Mutating a nanobody against FK506-binding protein 1

The target was FK506-binding protein 1: MGVTVENISAGDGKTFPQPGDSVTIHYVGTLLDGSKFDSSRDRGTPFVCRIGQGQVIRGWDEGVPQLSIGQKANLICTPDYAYGARGFPPVIPPNSTLKFEVELLKIN

The starting nanobody, numbered sequentially rather than by an antibody scheme, was: AVQLQASGGGFVQPGGSLRLSCAASGFTGDTYFLNWFRQAPGKEREFVSEIYWLRGATYYADSVKGRFTISRDNSKNTVYLQMNSLRAEDTATYYCAKRVSILGLDDGYDYWGQGTQVTVSS

In silico complex, binder last:
Amino acid sequence: MGVTVENISAGDGKTFPQPGDSVTIHYVGTLLDGSKFDSSRDRGTPFVCRIGQGQVIRGWDEGVPQLSIGQKANLICTPDYAYGARGFPPVIPPNSTLKFEVELLKIN
Amino acid sequence: AVQLQASGGGFVQPGGSLRLSCAASGFTGDTYFLNWFRQAPGKEREFVSEIYWLRGATYYADSVKGRFTISRDNSKNTVYLQMNSLRAEDTATYYCAKRVSILGLDDGYDYWGQGTQVTVSS
């Protein structure tokens, strides 16, 4: 409910992140109207974080473990799984549903 | 490496104006934020203003709304802070900083410049 995973292209179907794993991800984040607010691809550097430990928004902590290595997918995060009623001024309005096109490049 | 250089500080009487500049280099992409923070002696560093580079959207602390304006010049890779109606409580060292992404939930900015002193007194 809070995060929906829409497959774009398959990963290996076998290797999934576990809580505490380090993941390396390229992503593009947009509002539902298509407005881009963030992109690791534009920066040329993948994003690295530990998954399942509250280092990122809840939609990622629950959505990324559903991806296998190499998978591209959209993560569609409801506000309570993203930035909630506060948003993140000036780019994320209150109560925004966010879409992330993610590619899981590497685990650990 | 990203480098940030703040300048434009000085002494000004209450009610006066100053414009700070933050020259930046080493940027990649356009989905980042540039910020002004300030720190008065004996106090913690506080947020002043932010601009989102891609669309130019701005955000201000309540204490400076209506008096300060953040802006940018893409051709010079420079951010400005126009400070009007200055008050004694605006006295502080002003810093510019860069945030690359809001995705991480830590509270740190990725890069910090050197500060420039603003002193508002009669």
């Amino acid at each position: 409910m809070g995060v929906t995973v829409e497959n774009i292209s398959a990963g290996d179907g076998k290797t999934f992140p576990q809580p505490g794993d380090s993941v390396t991800i390229h992503y593009v984040g947009t509002l539902l109207d298509g407005s881009k607010f963030d992109s690791s691809r534009d920066r040329g550097t993948p994003f690295v974080c530990r998954i399942g430990q509250g280092q990122v928004i809840r939609g990622w902590d629950e959505g990324v473990p559903q991806l296998s290595i190499g998978q591209k997918a959209n993560l569609i995060c409801t506000p309570d799984y993203a930035y909630g009623a506060r948003g993140f001024p000036p780019v994320i309005p209150p109560n925004s549903t966010l879409k992330f096109e993610v590619e899981l490049l590497k685990i650990n | 490496a990203v480098q940030l250089q703040a300048s434009g500080g000085g002494f000004v009487q209450p009610g006066g104006s100053l414009r700070l500049s933050c020259a930046a280099s080493g940027f990649t992409g356009d989905t980042y934020f540039l910020n002004w923070f300030r720190q008065a002696p004996g106090k913690e560093r506080e947020f002043v203003s932010e601009i989102y580079w891609l669309r130019g959207a701005t955000y201000y602390a309540d204490s400076v709304k209506g008096r300060f304006t953040i802006s940018r010049d893409n051709s010079k890779n420079t951010v400005y802070l126009q400070m009007n109606s200055l008050r004694a409580e605006d006295t502080a060292t002003y810093y510019c900083a860069k945030r690359v992404s809001i995705l991480g939930l830590d509270d740190g900015y990725d890069y910090w410049g050197q500060g420039t002193q603003v002193t508002v007194s009669s």

All the structures and binding changes here were computed, not measured.

The first round changed the nanobody's Asp30 to Ser and Gly104 to Arg, and the modeled complex was greatly stabilized. In CDR1, Asp30 had sat near the target's Asp42, like charge against like. Serine removed that charge and made a backbone hydrogen bond to Asp42, which neighboring Thr31 now engaged too. In CDR3, arginine lay against the target's Phe47, which glycine had only grazed, and bonded to the backbone of Val48. Either mutation could have driven the gain, and both entered the parent sequence, the best design so far.

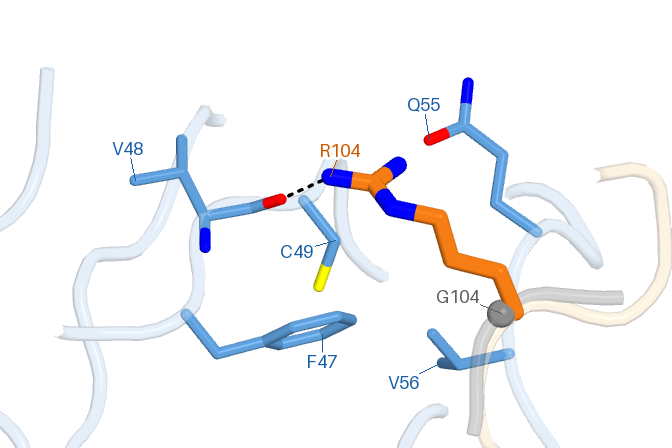
Gly104 to Arg near target Phe47, Val48 and Gln55, with the old residue gray, the new one orange and the target's residues blue. In every panel, a dashed line is a polar contact in that particular model; a bond that most other predictions lack is treated as absent in the text.

Next came Arg55 to Ala in CDR2 with Ser101 to Gly in CDR3, which weakened predicted affinity. Arg55 had hydrogen-bonded to the backbone of target Lys36, and Ser101 to target Tyr27 and Asp38. Neither small replacement kept those bonds, so either loss could have mattered. The parent sequence stood.

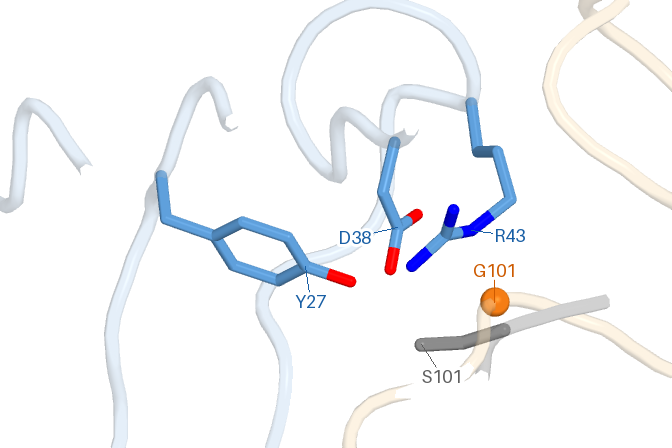
Ser101 to Gly beside target Tyr27, Asp38 and Arg43.

Ser101 to Thr seemed to help binding in the prediction. Threonine kept the hydroxyl and its bonds to target Tyr27 and Asp38, while the nanobody's Ile102 gained a backbone bond to Asp38. Its extra methyl group may have steadied the loop. This mutation was carried forward.

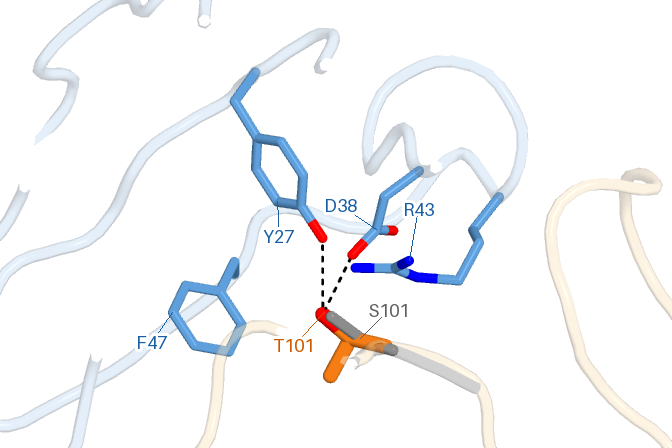
Ser101 to Thr among target Tyr27, Asp38, Arg43 and Phe47.

When Ile102 to Val was modeled in CDR3, the complex was essentially unaffected. The shorter side chain lost target Ile92 but touched Asp38, and kept Phe37, Tyr83, Phe88 and both backbone bonds. This largely aromatic patch apparently accepted either branched hydrophobic residue. Isoleucine stayed.

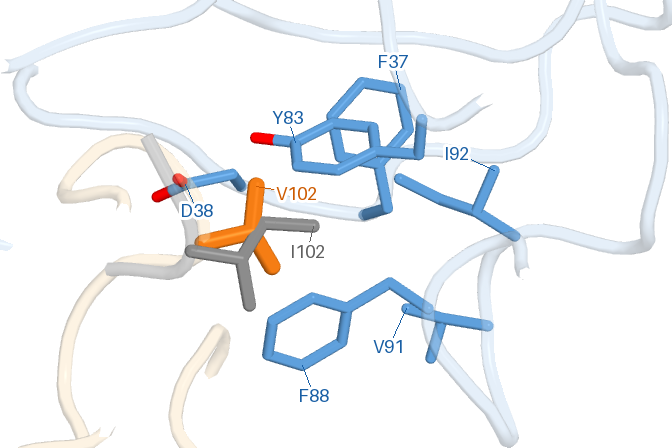
Ile102 to Val among target Phe37, Tyr83, Phe88 and Ile92.

Tyr59 to Asn, in CDR2, lowered predicted affinity. The tyrosine ring had rested on the target's Pro89 and Pro90, which asparagine scarcely reached, and the nanobody's Glu50 lost Pro90 as well. Proline rings pair well with aromatic faces, so a small amide was probably a poor substitute. It was dropped.

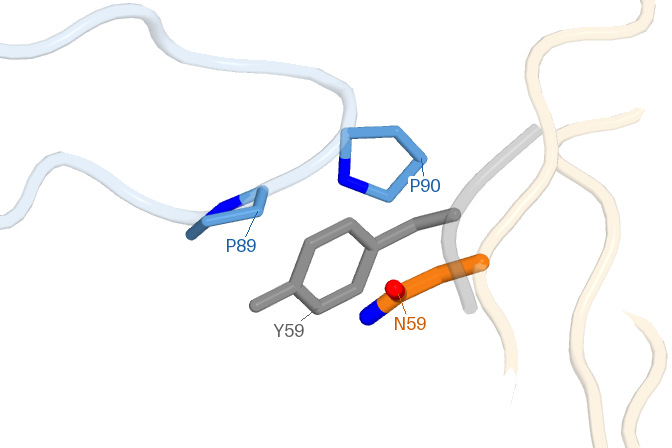
Tyr59 to Asn beside target Pro89 and Pro90.

Arg55 to Lys together with Leu105 to Pro seemed to hurt modeled binding. Lysine only brushed target Ser35, where arginine had rested in the parent sequence. In CDR3, Leu105 had covered target Gln55, Val56 and Ile57 and bonded backbone to backbone with Gln55. Proline, which has no amide hydrogen, kept only glancing contacts, although the nanobody's Leu103 gained a backbone bond to Ile57. The two effects could not be separated, and neither mutation was kept.

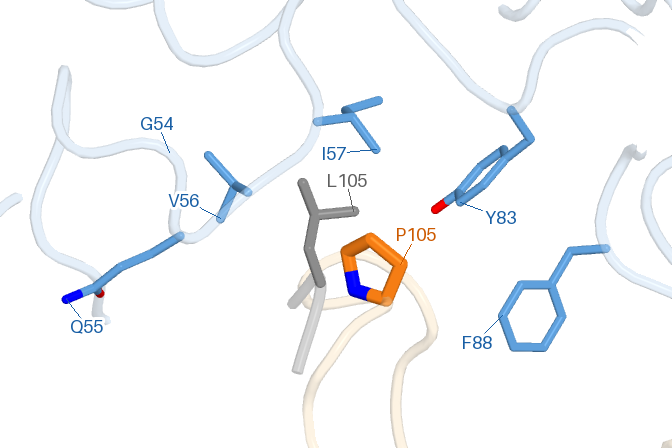
Leu105 to Pro near target Gln55, Val56 and Ile57.

When Arg104 to Gly was modeled, the complex was destabilized. This reversal gave up most of the contact with target Phe47, and the nanobody's Arg55 left target Ser35. It suggested that arginine had contributed in its own right to the first round's gain, so Arg104 remained.

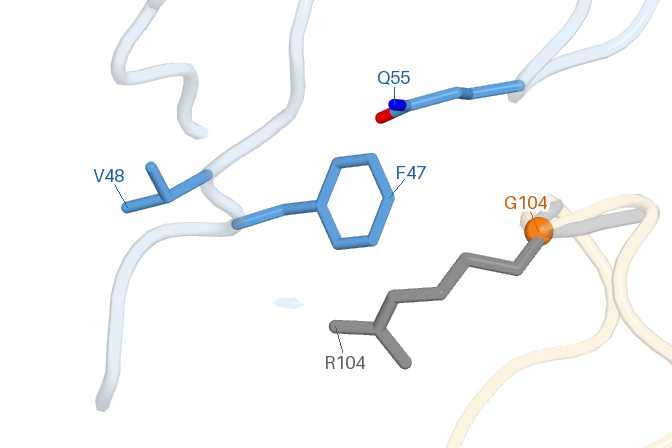
Arg104 to Gly near target Phe47, Val48 and Gln55.

Thr31 to Arg weakened predicted affinity. Threonine had nestled against target Lys36, Asp38 and Asp42, hydrogen-bonding to Asp42 and the backbone of Ser39. Arginine managed only a bond to the Lys36 backbone, and the nanobody's Thr28, Ser30 and Tyr52 lost bonds too. Despite the nearby acids, fit apparently mattered more than positive charge, and threonine stayed.

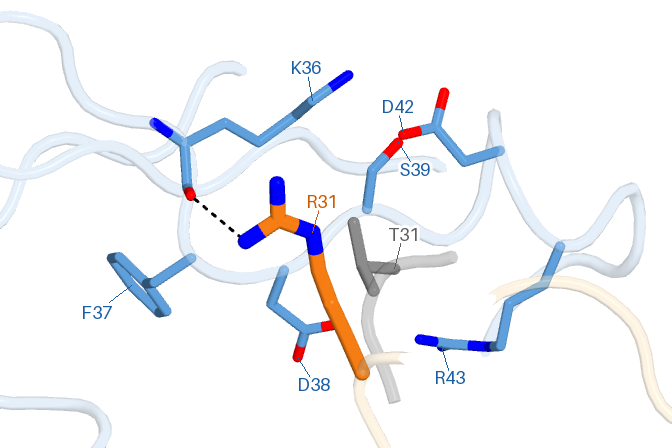
Thr31 to Arg among target Lys36, Asp38, Ser39 and Asp42.

Arg104 to Lys seemed not to matter for predicted binding. Lysine lay on target Phe47 as arginine had, suggesting that either long, positively charged side chain could cover the ring with its hydrocarbon stem. The parent sequence was unchanged.

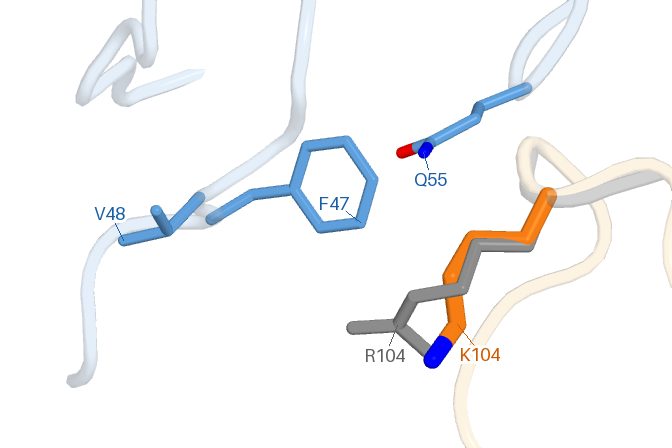
Arg104 to Lys near target Phe47, Val48 and Gln55.

When Arg99 to Gly was modeled in CDR3, the complex was severely destabilized. Arginine had leaned on target Phe88, but the variant could not be placed reliably, leaving no new contacts to read. A flexible glycine may have deprived the loop of support. It was discarded.

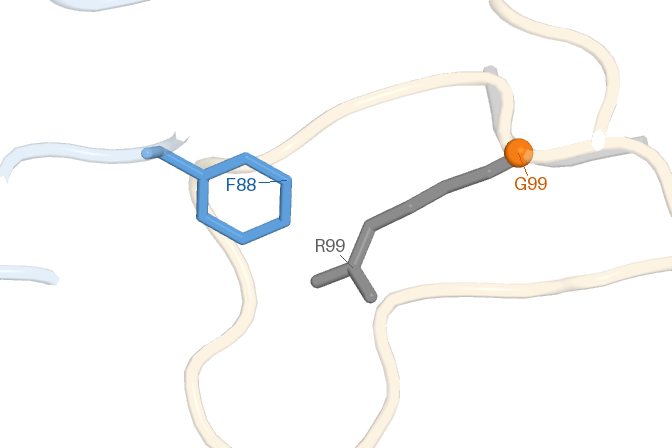
Arg99 to Gly beside target Phe88.

Arg99 to Ile left predicted affinity about as it was. Isoleucine made no consistent target contact. Elsewhere, the nanobody's Thr101 and Tyr109 picked up target Phe47, while some contacts with Lys36 and Pro90 disappeared. Arginine's touch on Phe88 thus looked dispensable, and glycine's trouble more likely lay in loop shape. Arg99 was retained.

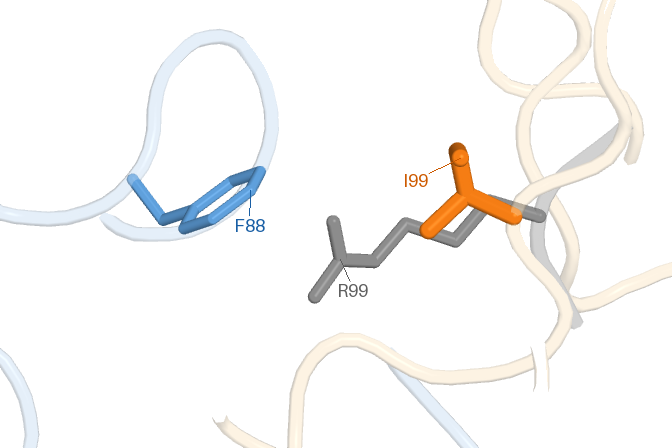
Arg99 to Ile beside target Phe88.

Thr28 to Asp in CDR1, with Tyr52 to Lys in CDR2, seemed to hurt predicted binding badly. Thr28 had bonded to the backbone of target Arg43. Tyr52 had bonded to the backbones of Lys36 and Phe37 and pressed against Phe37 and Val91. No dependable arrangement emerged for the variant. Charge on that hydrophobic patch was a plausible cause, but so was the new aspartate, and both mutations were dropped.

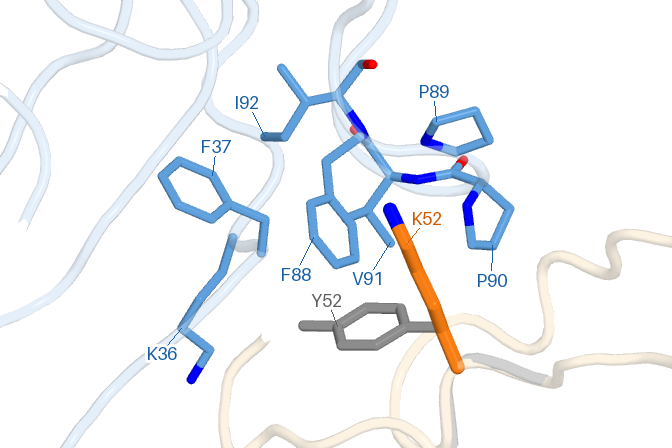
Tyr52 to Lys, superimposed on the parent's pose, near target Lys36, Phe37 and Val91.

When Thr31 to Tyr was modeled, the complex was strongly destabilized. The ring spread along the target from Lys36 to Ser39 and onto Asp42, yet made none of threonine's hydrogen bonds. As with arginine, a large side chain seemed unable to replace a compact polar fit, so Thr31 remained.

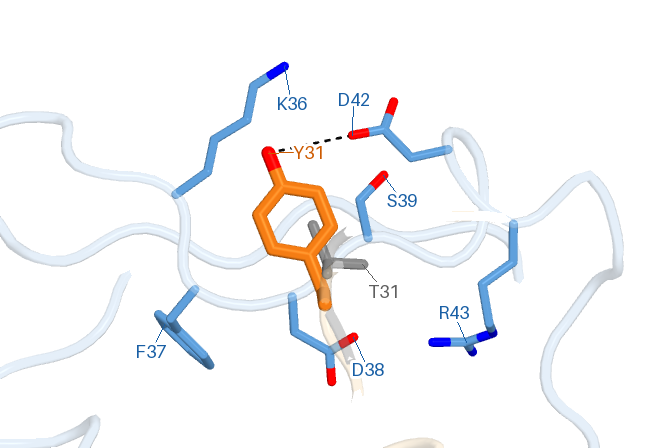
Thr31 to Tyr among target Lys36, Asp38, Ser39 and Asp42.

Phe33 to Pro with Tyr52 to Val sharply weakened predicted affinity. In CDR1, Phe33 had covered target Pro90 and Val91, adjoining Tyr52's patch on Phe37 and Val91. With both rings gone, the nanobody's position was uncertain. Lost hydrophobic cover or a backbone distorted by proline could have been responsible. Neither mutation went forward.

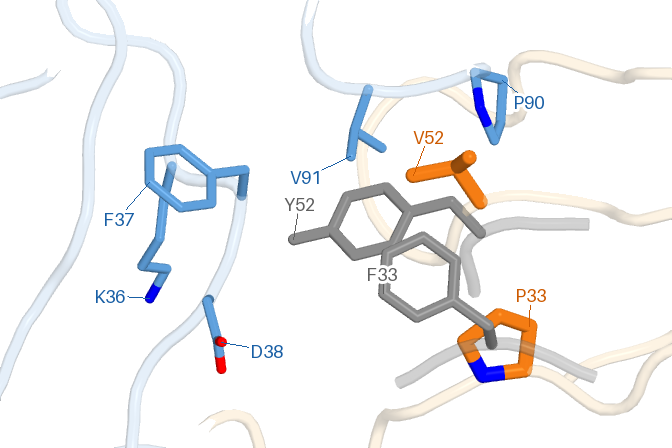
Phe33 to Pro and Tyr52 to Val, superimposed on the parent's pose, near target Phe37, Pro90 and Val91.

Ser30 to Asn seemed to hurt binding in the model. The backbone bond to target Asp42 disappeared, as did neighboring Thr31's hold on that residue. Asparagine may have nudged this part of CDR1 out of place, and it was rejected.

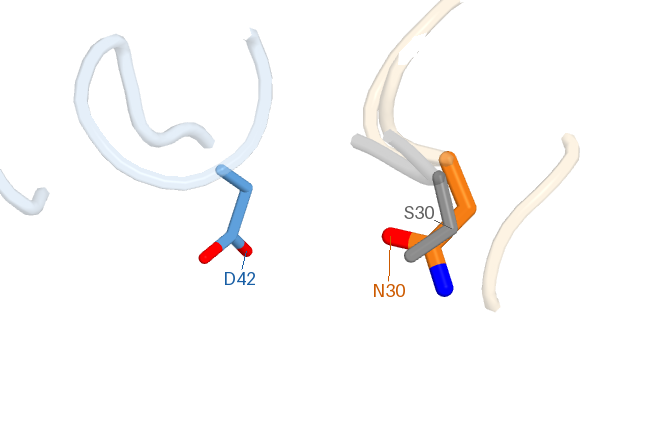
Ser30 to Asn beside target Asp42.

When Phe33 to Glu and Leu54 to Arg were modeled together, the complex was greatly destabilized, with no trustworthy binding geometry. Glutamate replaced the ring on the target's nonpolar Pro90 and Val91, while arginine brought positive charge to a CDR2 position that had touched target Lys36. Either mismatch might have sufficed, and the parent sequence stood.

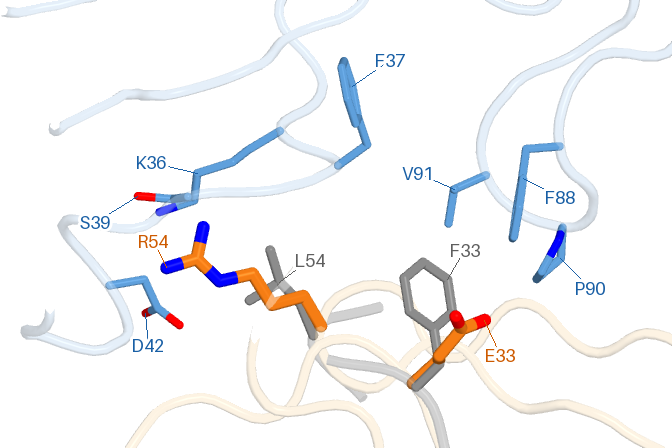
Phe33 to Glu and Leu54 to Arg, superimposed on the parent's pose, near target Lys36, Pro90 and Val91.

Ser30 to Phe reduced predicted affinity. Phenylalanine preserved the backbone bond to target Asp42, so the contacts did not explain the decline. Serine stayed.

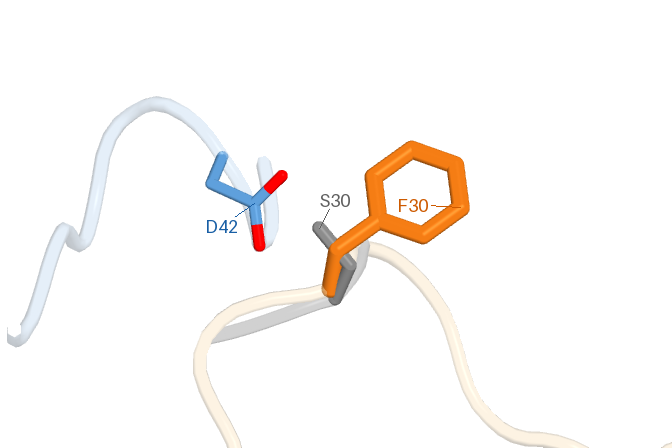
Ser30 to Phe beside target Asp42.

Tyr52 to Phe seemed to help predicted binding. The ring still sat on target Phe37 and Val91, although the bonds to the Lys36 and Phe37 backbones went with the hydroxyl, and the nanobody's Arg55 left target Ser35. Those losses did not explain a gain; perhaps burying the hydroxyl had cost more than its bonds repaid. The mutation was kept.

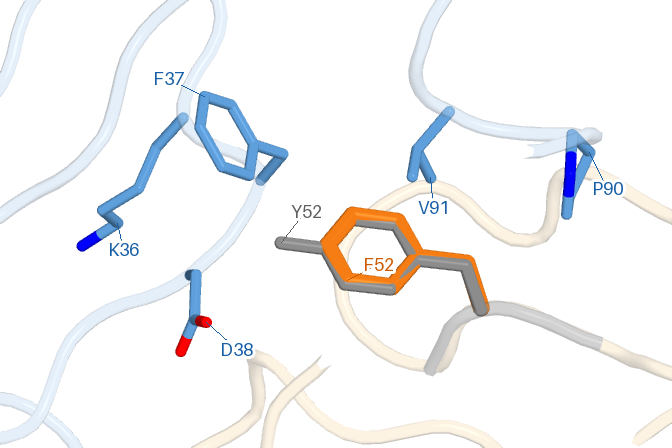
Tyr52 to Phe near target Lys36, Phe37 and Val91.

The best design therefore combined Asp30 to Ser, Tyr52 to Phe, Ser101 to Thr and Gly104 to Arg. It was predicted to bind far better than the starting nanobody, with moderate confidence in its interface.

Its sequence was: AVQLQASGGGFVQPGGSLRLSCAASGFTGSTYFLNWFRQAPGKEREFVSEIFWLRGATYYADSVKGRFTISRDNSKNTVYLQMNSLRAEDTATYYCAKRVTILRLDDGYDYWGQGTQVTVSS

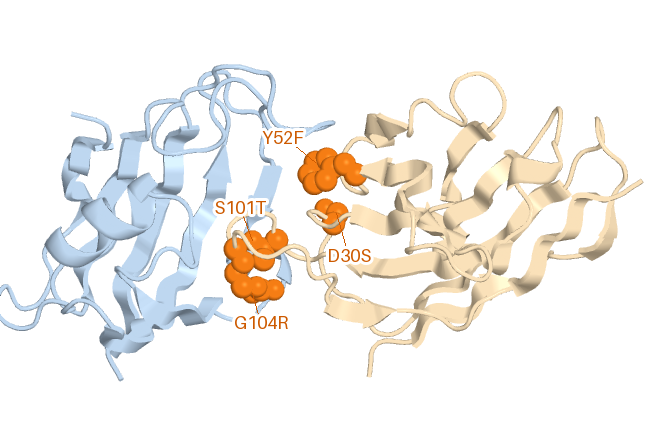
The whole final complex, with the target pale blue, the nanobody pale orange and the side chains that differ from the start as orange spheres.

So what did this target want from a binder? In CDR3, the predictions favored threonine at 101, bonding to target Tyr27 and Asp38, a branched hydrophobic residue at 102, and arginine or lysine at 104 against target Phe47. Leu103, never mutated, sat in the target's pocket of Tyr27, Phe47, Trp60 and Phe100, while Leu105 lay along Gln55 to Ile57. In CDR1, they favored small, neutral hydroxyl residues near target Asp42, serine at 30 and threonine at 31. Over the target's Phe37 and Pro89 to Val91, they favored aromatic rings: phenylalanine at 52, tyrosine at 59 and probably phenylalanine at 33, which was never changed alone.

The predictions argued against larger residues at 30 and 31, asparagine at 59, and glycine at 99 or 104. Less certainly, since these came from paired mutations, they also disfavored an acid beside target Asp42, charges on the hydrophobic patch, and proline at 33 or 105.